# Mutating an antibody Fv against a carrier domain-containing protein

The target is a carrier domain-containing protein from Actinomycetes, possibly just one domain of it: MTEASWPERFEAVLRSLIPLLPADEPLAPDLKLQQAGLDSLATVNLLIELEDTFDITFPDEMLKASTVSTPAALWATLDGLIALSGDRSGRG

The starting Fv, numbered sequentially along each chain: VH: EVQLVESGGGLVQPGGSLRLSCAASGFTIEDSWMHWVRQAPGKGLEWVASIIPVAGLTSYADSVKGRFTISADTSKNTAYLQMNSLRAEDTAVYYCARAEFYYGGYYSGYRYYWGQGTLVTVSS VL: DIQMTQSPSSLSASVGDRVTITCRASQSIDSYLAWYQQKPGKAPKLLIYSASTLQSGVPSRFSGSRSGTDFTLTISSLQPEDFATYYCQQSRKIPLTFGQGTKVEIK

Backbone model:
């Protein structure tokens, strides 16, 4: 079993949008995603896919290139949003 | 290798202010969950505040909202807790903690690294 | 907020005893549960994370398990250095919450 800094489904989404990274190459936490092929359109698609996959919404202030600079930065942001998200189901 | 060193604790009068520092090494705080957790004398552990610096995400316990501010200076790899309008019930050892996300194929969770703590005493 | 109900609040045991401490979460926290040991004047020491994963350097007599929202820390054969206070902590949601602690004392 492989230990990881993020869930497999995060990695799968991210890899689908960085075509220059070979499939057998490990996804490094500090990989500069723009250098790996994450352009402006791919960034928008990545954020949409992550919102759907993790059932969260990125705040407007986070819809920018700095949020997606590296896998570690992106995961930390997403992980924080998941942990802070309110549960709106079950309101009396 | 991961180390957290708190400083800035001391004796302060009610209504006063202190700033605590948490100097980190062995990891980069910019993309980390950083927390402050306190323990009043003879009591259990209480979460105080959290920050994810790269996201600008902060959160606070209800007991400290509006009085405490968590921040980070990523160039110094240091987190801070600014404590204003201090009260006697804020007397505690304050710990800095780093949460590292862990995924083992089936289980998710966090590994926590703790500093040794800094004592804050709020007394007339 | 997620409440962590830890029991017992204290126990007395002899060296060699099997010790069991439990925590119950007020709602699902999946495997987002850690166990700590704390001795007077010291920071909490991580024993178990992800409910059942033993932290590096922690003796194998410590183990963690989960059944739904019930979590158990077990010390299979208590040693003199194990007399301490133990805490559980959930990290599924902010605010992070802790059990009230279990003081393990020498009988």
């Amino acid at each position: 079993m492989t230990e990881a800094s993020w869930p497999e489904r995060f990695e799968a989404v991210l890899r689908s949008l960085i075509p220059l990274l070979p499939a057998d190459e490990p996804l490094a936490p500090d990989l500069k995603l723009q250098q790996a092929g994450l352009d402006s359109l791919a960034t928008v698609n990545l954020l949409i896919e992550l919102e759907d996959t993790f059932d969260i919404t990125f705040p407007d202030e986070m819809l920018k290139a700095s949020t997606v600079s590296t896998p570690a930065a992106l995961w930390a942001t997403l992980d924080g949003l998941i942990a802070l998200s309110g549960d709106r189901s079950g309101r009396g | 290798e991961v180390q957290l060193v708190e400083s800035g604790g001391g004796l302060v009068q009610p209504g006063g202010s202190l700033r605590l520092s948490c100097a980190a090494s062995g990891f980069t705080i910019e993309d980390s969950w950083m927390h402050w957790v306190r323990q009043a004398p003879g009591k259990g552990l209480e979460w105080v505040a959290s920050i994810i610096p790269v996201a600008g995400l902060t959160s606070y316990a209800d007991s400290v909202k509006g009085r405490f501010t968590i921040s980070a200076d990523t160039s110094k790899n240091t987190a801070y807790l600014q404590m204003n309008s201090l009260r006697a019930e804020d007397t505690a050892v304050y710990y800095c903690a780093r949460a590292e996300f862990y995924y083992g194929g089936y289980y998710s969770g966090y590994r926590y690294y703790w500093g040794q703590g800094t004592l804050v005493t709020v007394s007339s | 907020d997620i409440q962590m109900t830890q029991s017992p609040s204290s126990l007395s045991a002899s060296v060699g005893d099997r010790v069991t401490i439990t925590c119950r979460a007020s709602q699902s926290i999946d495997s987002y549960l850690a166990w700590y040991q704390q001795k007077p004047g010291k920071a909490p020491k991580l024993l178990i994370y992800s409910a059942s994963t033993l932290q590096s350097g922690v003796p194998s007599r410590f183990s963690g398990s989960r059944s739904g929202t019930d979590f158990t820390l077990t010390i299979s054969s208590l040693q003199p250095e194990d007399f301490a206070t133990y805490y559980c902590q959930q990290s599924r949601k902010i605010p992070l919450t802790f059990g009230q602690g279990t003081k393990v004392e020498i009988k």

Every structure here, and every gain, loss or lack of change, is computed rather than measured.

## 1. Heavy-chain G to Y at position 104

This CDR-H3 mutation gives a better predicted binder, which becomes the baseline. Glycine has no side chain and makes no lasting contact with the target. Tyrosine lies against M1, T2 and E3 in the target's N-terminal loop, so the gain probably comes from covering surface that was previously unused.

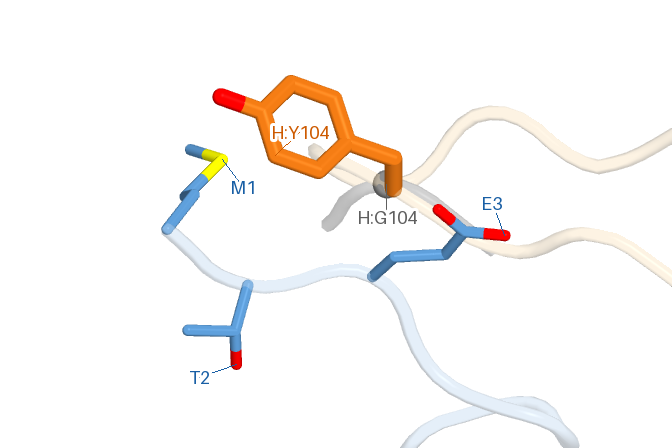
Heavy-chain G to Y at position 104 beside M1, T2 and E3, with the old side chain in gray, the new one in orange and target residues in blue. Here and below, any dashes link polar atoms that lie close in one sampled model; a bond that most other predictions lack is treated as absent in the text.

## 2. Heavy-chain F to W at position 101

Predicted affinity falls, and F101 stays in CDR-H3. Both side chains touch the target's S5, W6, P7 and W75, where the N-terminal loop meets a helix. With tryptophan, however, heavy-chain Y103 loses its hold on target W6, P7 and E8, suggesting that the larger ring disturbs its neighbor. A new backbone hydrogen bond between heavy-chain V54 and target S66 does not compensate.

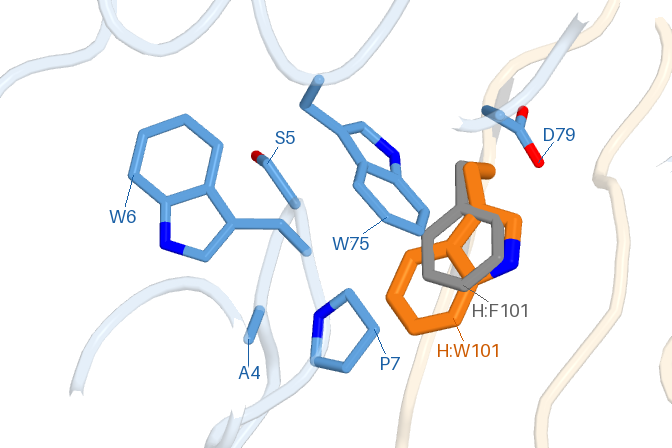
Heavy-chain F to W at position 101, with target A4, S5, W6, P7, W75 and D79.

## 3. Light-chain I to T at position 94

The variant ranks far worse and is dropped. In CDR-L3, I94 rests against target L84 and forms a backbone-to-backbone hydrogen bond with target A83. Threonine only grazes these residues. Heavy-chain W33 also loses its hydrogen bond to target D79 and heavy-chain L57 leaves target L81, while light-chain R92 gains contact with target R88. Isoleucine's larger, nonpolar side chain may be what seats the antibody at this end of the helix.

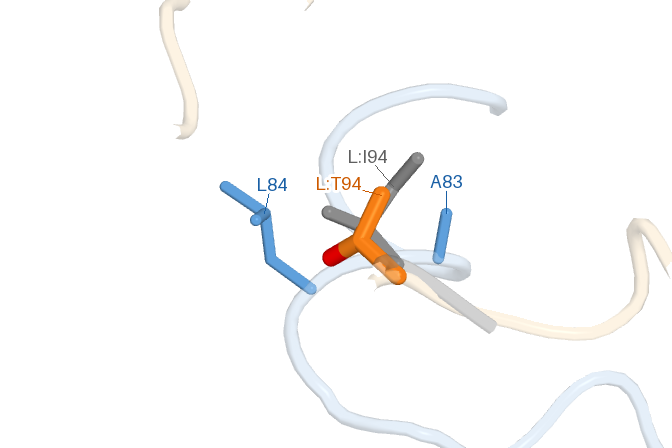
Light-chain I to T at position 94, with target A83 and L84.

## 4. Heavy-chain Y to Q at position 104

Predicted binding is essentially unchanged, so the baseline keeps Y104. Glutamine covers the same target residues, M1, T2 and E3, and adds a hydrogen bond to the backbone of M1. Reaching the loop seems to matter more here than having an aromatic ring.

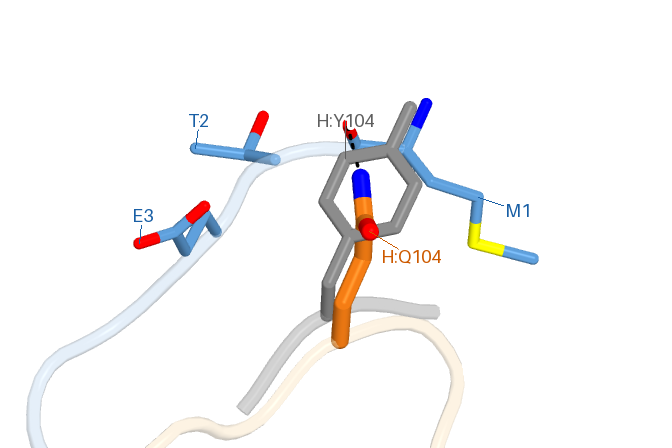
Heavy-chain Y to Q at position 104, with target M1, T2 and E3.

## 5. Heavy-chain Y to W at position 102

This CDR-H3 mutation is predicted to diminish binding and is not kept. Tyrosine sits against target E3, and tryptophan preserves that contact while adding a hydrogen bond to it. Elsewhere, heavy-chain L57 loses touch with target L81. The extra bulk may shift the fit enough to outweigh the new bond.

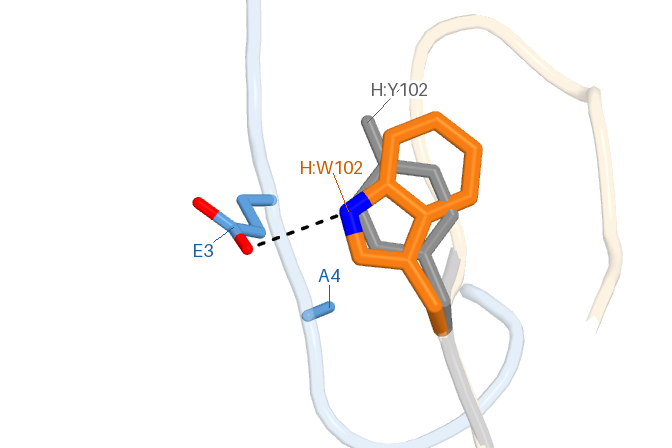
Heavy-chain Y to W at position 102, with target E3 and A4.

## 6. Heavy-chain F to Y at position 101

The variant ranks about level with the baseline, and F101 remains. Tyrosine meets target S5, W6, P7 and W75 just as phenylalanine does, and its hydroxyl adds no hydrogen bond. Taken with step 2, this suggests the site suits a single six-membered ring better than tryptophan's fused pair.

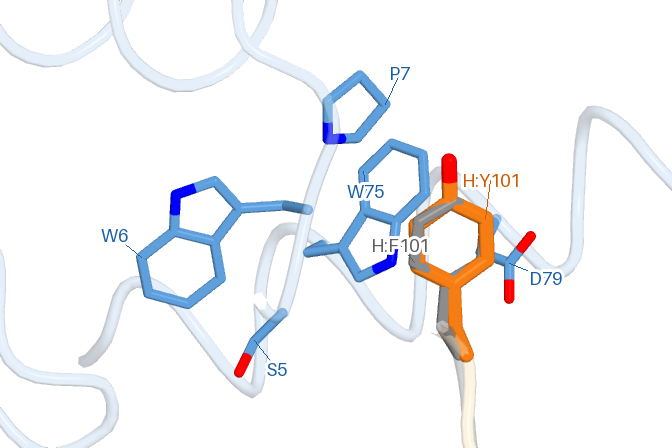
Heavy-chain F to Y at position 101, with target S5, W6, P7, W75 and D79.

## 7. Heavy-chain A to S at position 55

Predicted affinity falls sharply, so alanine stays in CDR-H2. Both residues touch T77 on the target helix, and the contacts do not explain so large a loss. One possibility is that serine's hydroxyl gives up water in a tight space without finding a new partner.

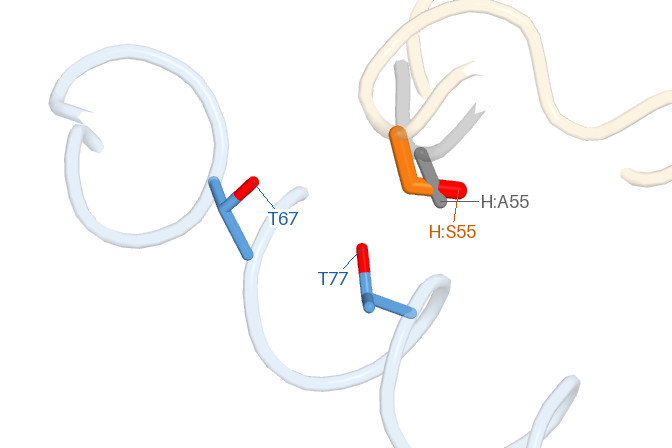
Heavy-chain A to S at position 55, with target T67 and T77.

## 8. Heavy-chain Y to W at position 110

The result is a far poorer predicted binder and is discarded. Y110, in CDR-H3, leans against D79 on the target helix and hydrogen bonds to it. The tryptophan variant cannot be placed reliably on the target, so its contacts are unknown. Tryptophan can also donate a hydrogen bond, but its shape probably cannot reproduce tyrosine's fit.

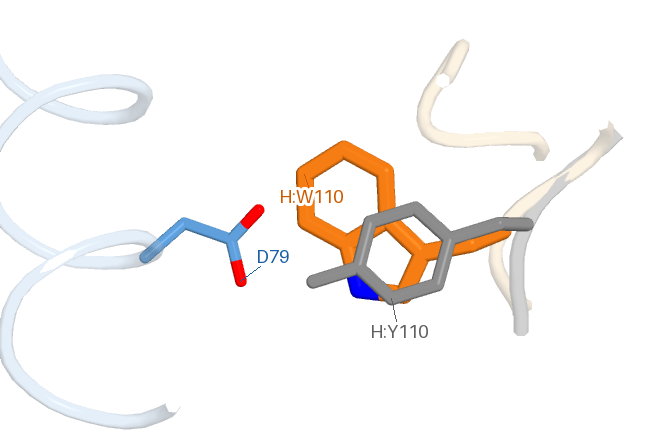
Heavy-chain Y to W at position 110, laid onto the baseline's pose, with target D79.

## 9. Heavy-chain Y to L at position 102

Leucine is predicted to boost binding, and this design becomes the baseline. Like tyrosine, it lies against target E3, but now Y49 in the light-chain framework also hydrogen bonds to that glutamate. A smaller side chain may leave room for the two to meet. Size would also account for the order at this position: leucine, then tyrosine, then tryptophan.

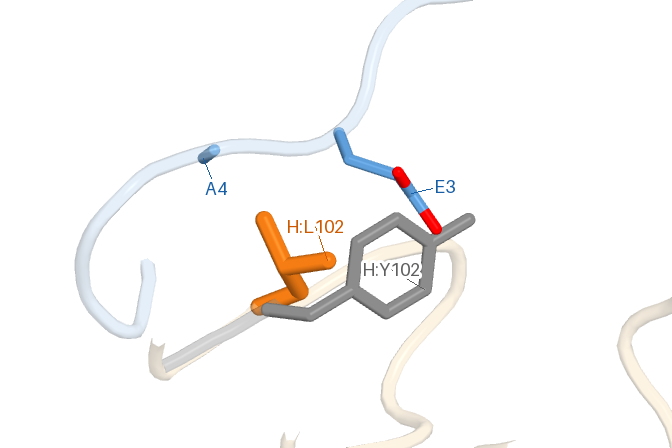
Heavy-chain Y to L at position 102, with target E3 and A4.

## 10. Light-chain D to G at position 30

The variant is predicted to bind more weakly, and D30 is retained in CDR-L1. Neither residue has a persistent target contact, so the effect appears indirect. Light-chain K93 loses its hydrogen bond to the backbone of target I82 and its contact with target A83, and heavy-chain L57 loses target L81. Glycine may loosen the light-chain loops, or the aspartate may help position K93.

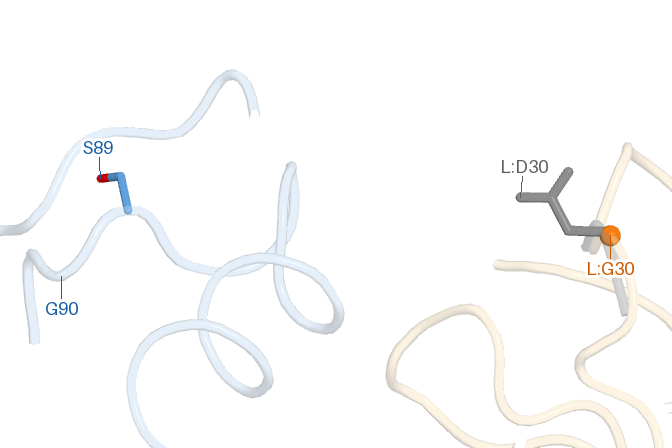
Light-chain D to G at position 30, with target S89 and G90.

## 11. Heavy-chain W to I at position 33

This CDR-H1 variant ranks far worse and is set aside. W33 hydrogen bonds to target D79 and lies across G80 and A83, small residues that leave room on the helix for a flat ring. With isoleucine, no dependable model of the complex emerges. A branched, wholly nonpolar side chain may be a poor neighbor for the charged D79.

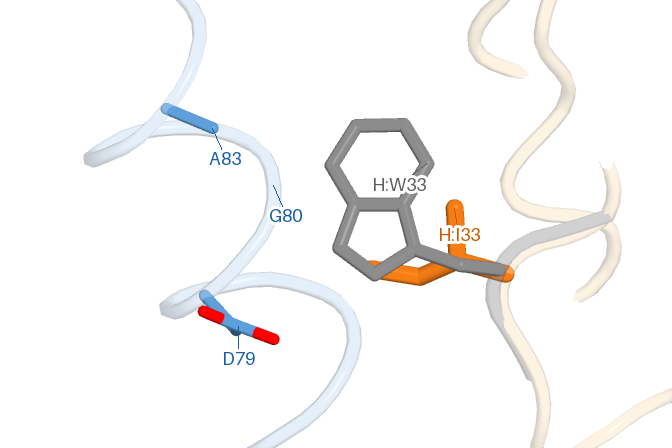
Heavy-chain W to I at position 33, laid onto the baseline's pose, with target D79, G80 and A83.

## 12. Heavy-chain R to W at position 111

Predicted affinity falls steeply, and the baseline is unchanged. There, R111 in CDR-H3 forms a salt bridge with target E3. Tryptophan removes the positive charge and adds a rigid ring, and the variant's position on the target is uncertain. Either the lost charge or the new shape could be responsible.

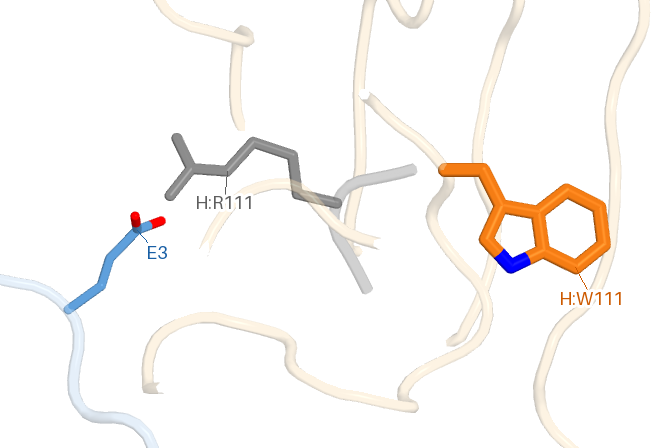
Heavy-chain R to W at position 111, laid onto the baseline's pose, with target E3.

## 13. Heavy-chain R to A at position 111

Alanine also gives a much poorer predicted binder, so R111 stays. Again, no trustworthy binding arrangement is found. Alanine is too small to crowd the site, so the likeliest cause common to both mutations is the loss of arginine's salt bridge to target E3.

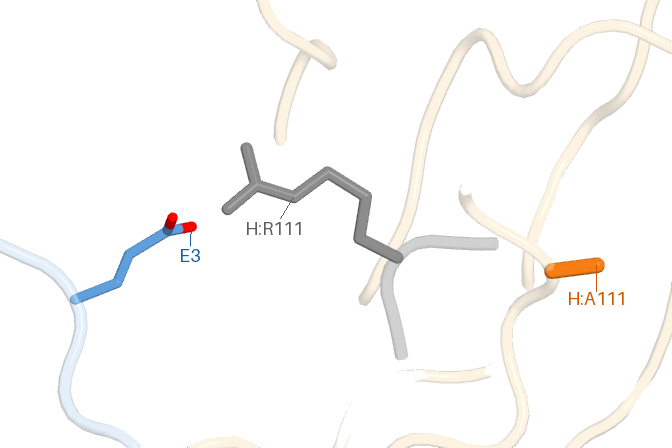
Heavy-chain R to A at position 111, laid onto the baseline's pose, with target E3.

## 14. Heavy-chain D to T at position 31

The variant is predicted to bind more tightly and takes over as the baseline. In CDR-H1, aspartate touches only target A72, whereas threonine reaches both A72 and A73. These alanines offer a nonpolar patch of helix, which plausibly suits an uncharged side chain with a methyl group better than a carboxylate.

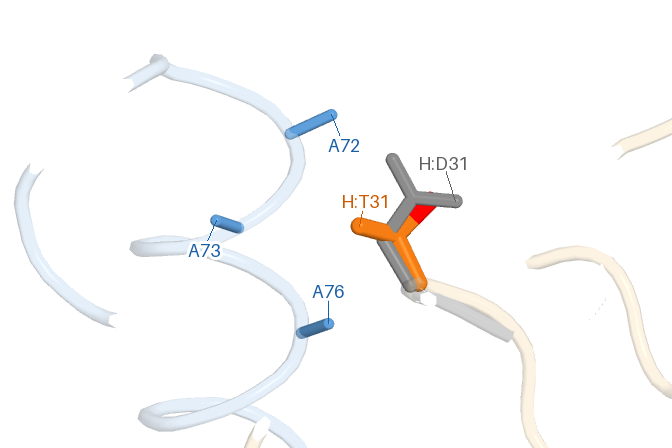
Heavy-chain D to T at position 31, with target A72, A73 and A76.

## 15. Heavy-chain W to N at position 33

Predicted affinity holds roughly steady, and the baseline keeps W33. Asparagine merely brushes target D79, giving up tryptophan's hydrogen bond and its contacts with G80 and A83, and heavy-chain L57 loses target L81. The contacts do not explain why this costs so little. Set against step 11, it hints that a polar group near D79 matters more than size.

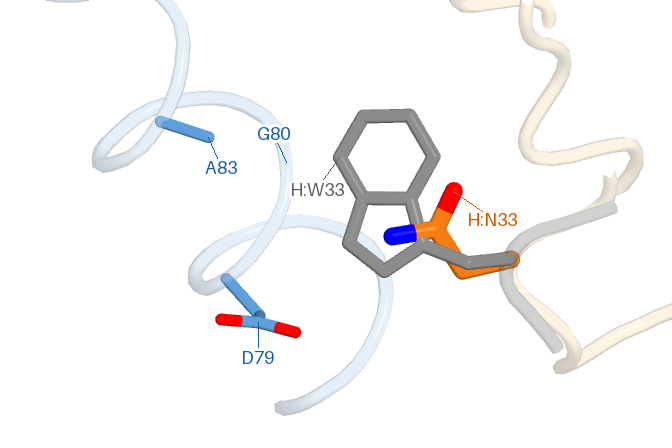
Heavy-chain W to N at position 33, with target D79, G80 and A83.

## The final design and what the target favors

The best design carries three heavy-chain mutations: D to T at position 31, Y to L at position 102 and G to Y at position 104. It ranks far better than the start, and its interface is predicted with confidence.

Its sequence is: VH: EVQLVESGGGLVQPGGSLRLSCAASGFTIETSWMHWVRQAPGKGLEWVASIIPVAGLTSYADSVKGRFTISADTSKNTAYLQMNSLRAEDTAVYYCARAEFLYYGYYSGYRYYWGQGTLVTVSS VL: DIQMTQSPSSLSASVGDRVTITCRASQSIDSYLAWYQQKPGKAPKLLIYSASTLQSGVPSRFSGSRSGTDFTLTISSLQPEDFATYYCQQSRKIPLTFGQGTKVEIK

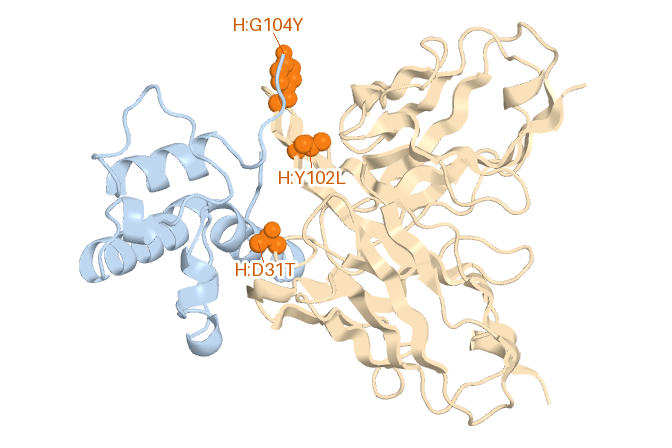
The whole final complex, with the target in pale blue, the binder in pale orange and the side chains that differ from the start as orange spheres.

At the target's N-terminal loop, the predictions favor surrounding E3 with a positive charge from heavy-chain R111, a hydrogen bond from light-chain Y49 and a modestly sized leucine at heavy-chain 102. Heavy-chain 104 does well with a side chain long enough to reach target M1, either tyrosine or glutamine. Heavy-chain 101 suits phenylalanine or tyrosine against target S5, W6, P7 and W75, leaving heavy-chain Y103 in place beside it.

Along the target helix from A72 to L84, the predictions favor uncharged threonine at heavy-chain 31, alanine at heavy-chain 55 and hydrophobic isoleucine at light-chain 94. Target D79 is best met by tyrosine at heavy-chain 110, with tryptophan or asparagine at heavy-chain 33. Heavy-chain I52, V54 and L57 supply further nonpolar contact, and light-chain K93 hydrogen bonds at the helix end, though none of these is mutated here.

The predictions disfavor tryptophan at heavy-chain 101, 102 or 110, loss of heavy-chain R111 and isoleucine at heavy-chain 33. They also argue against serine at heavy-chain 55, threonine at light-chain 94 and glycine at light-chain 30, even though that last position makes no steady contact with the target.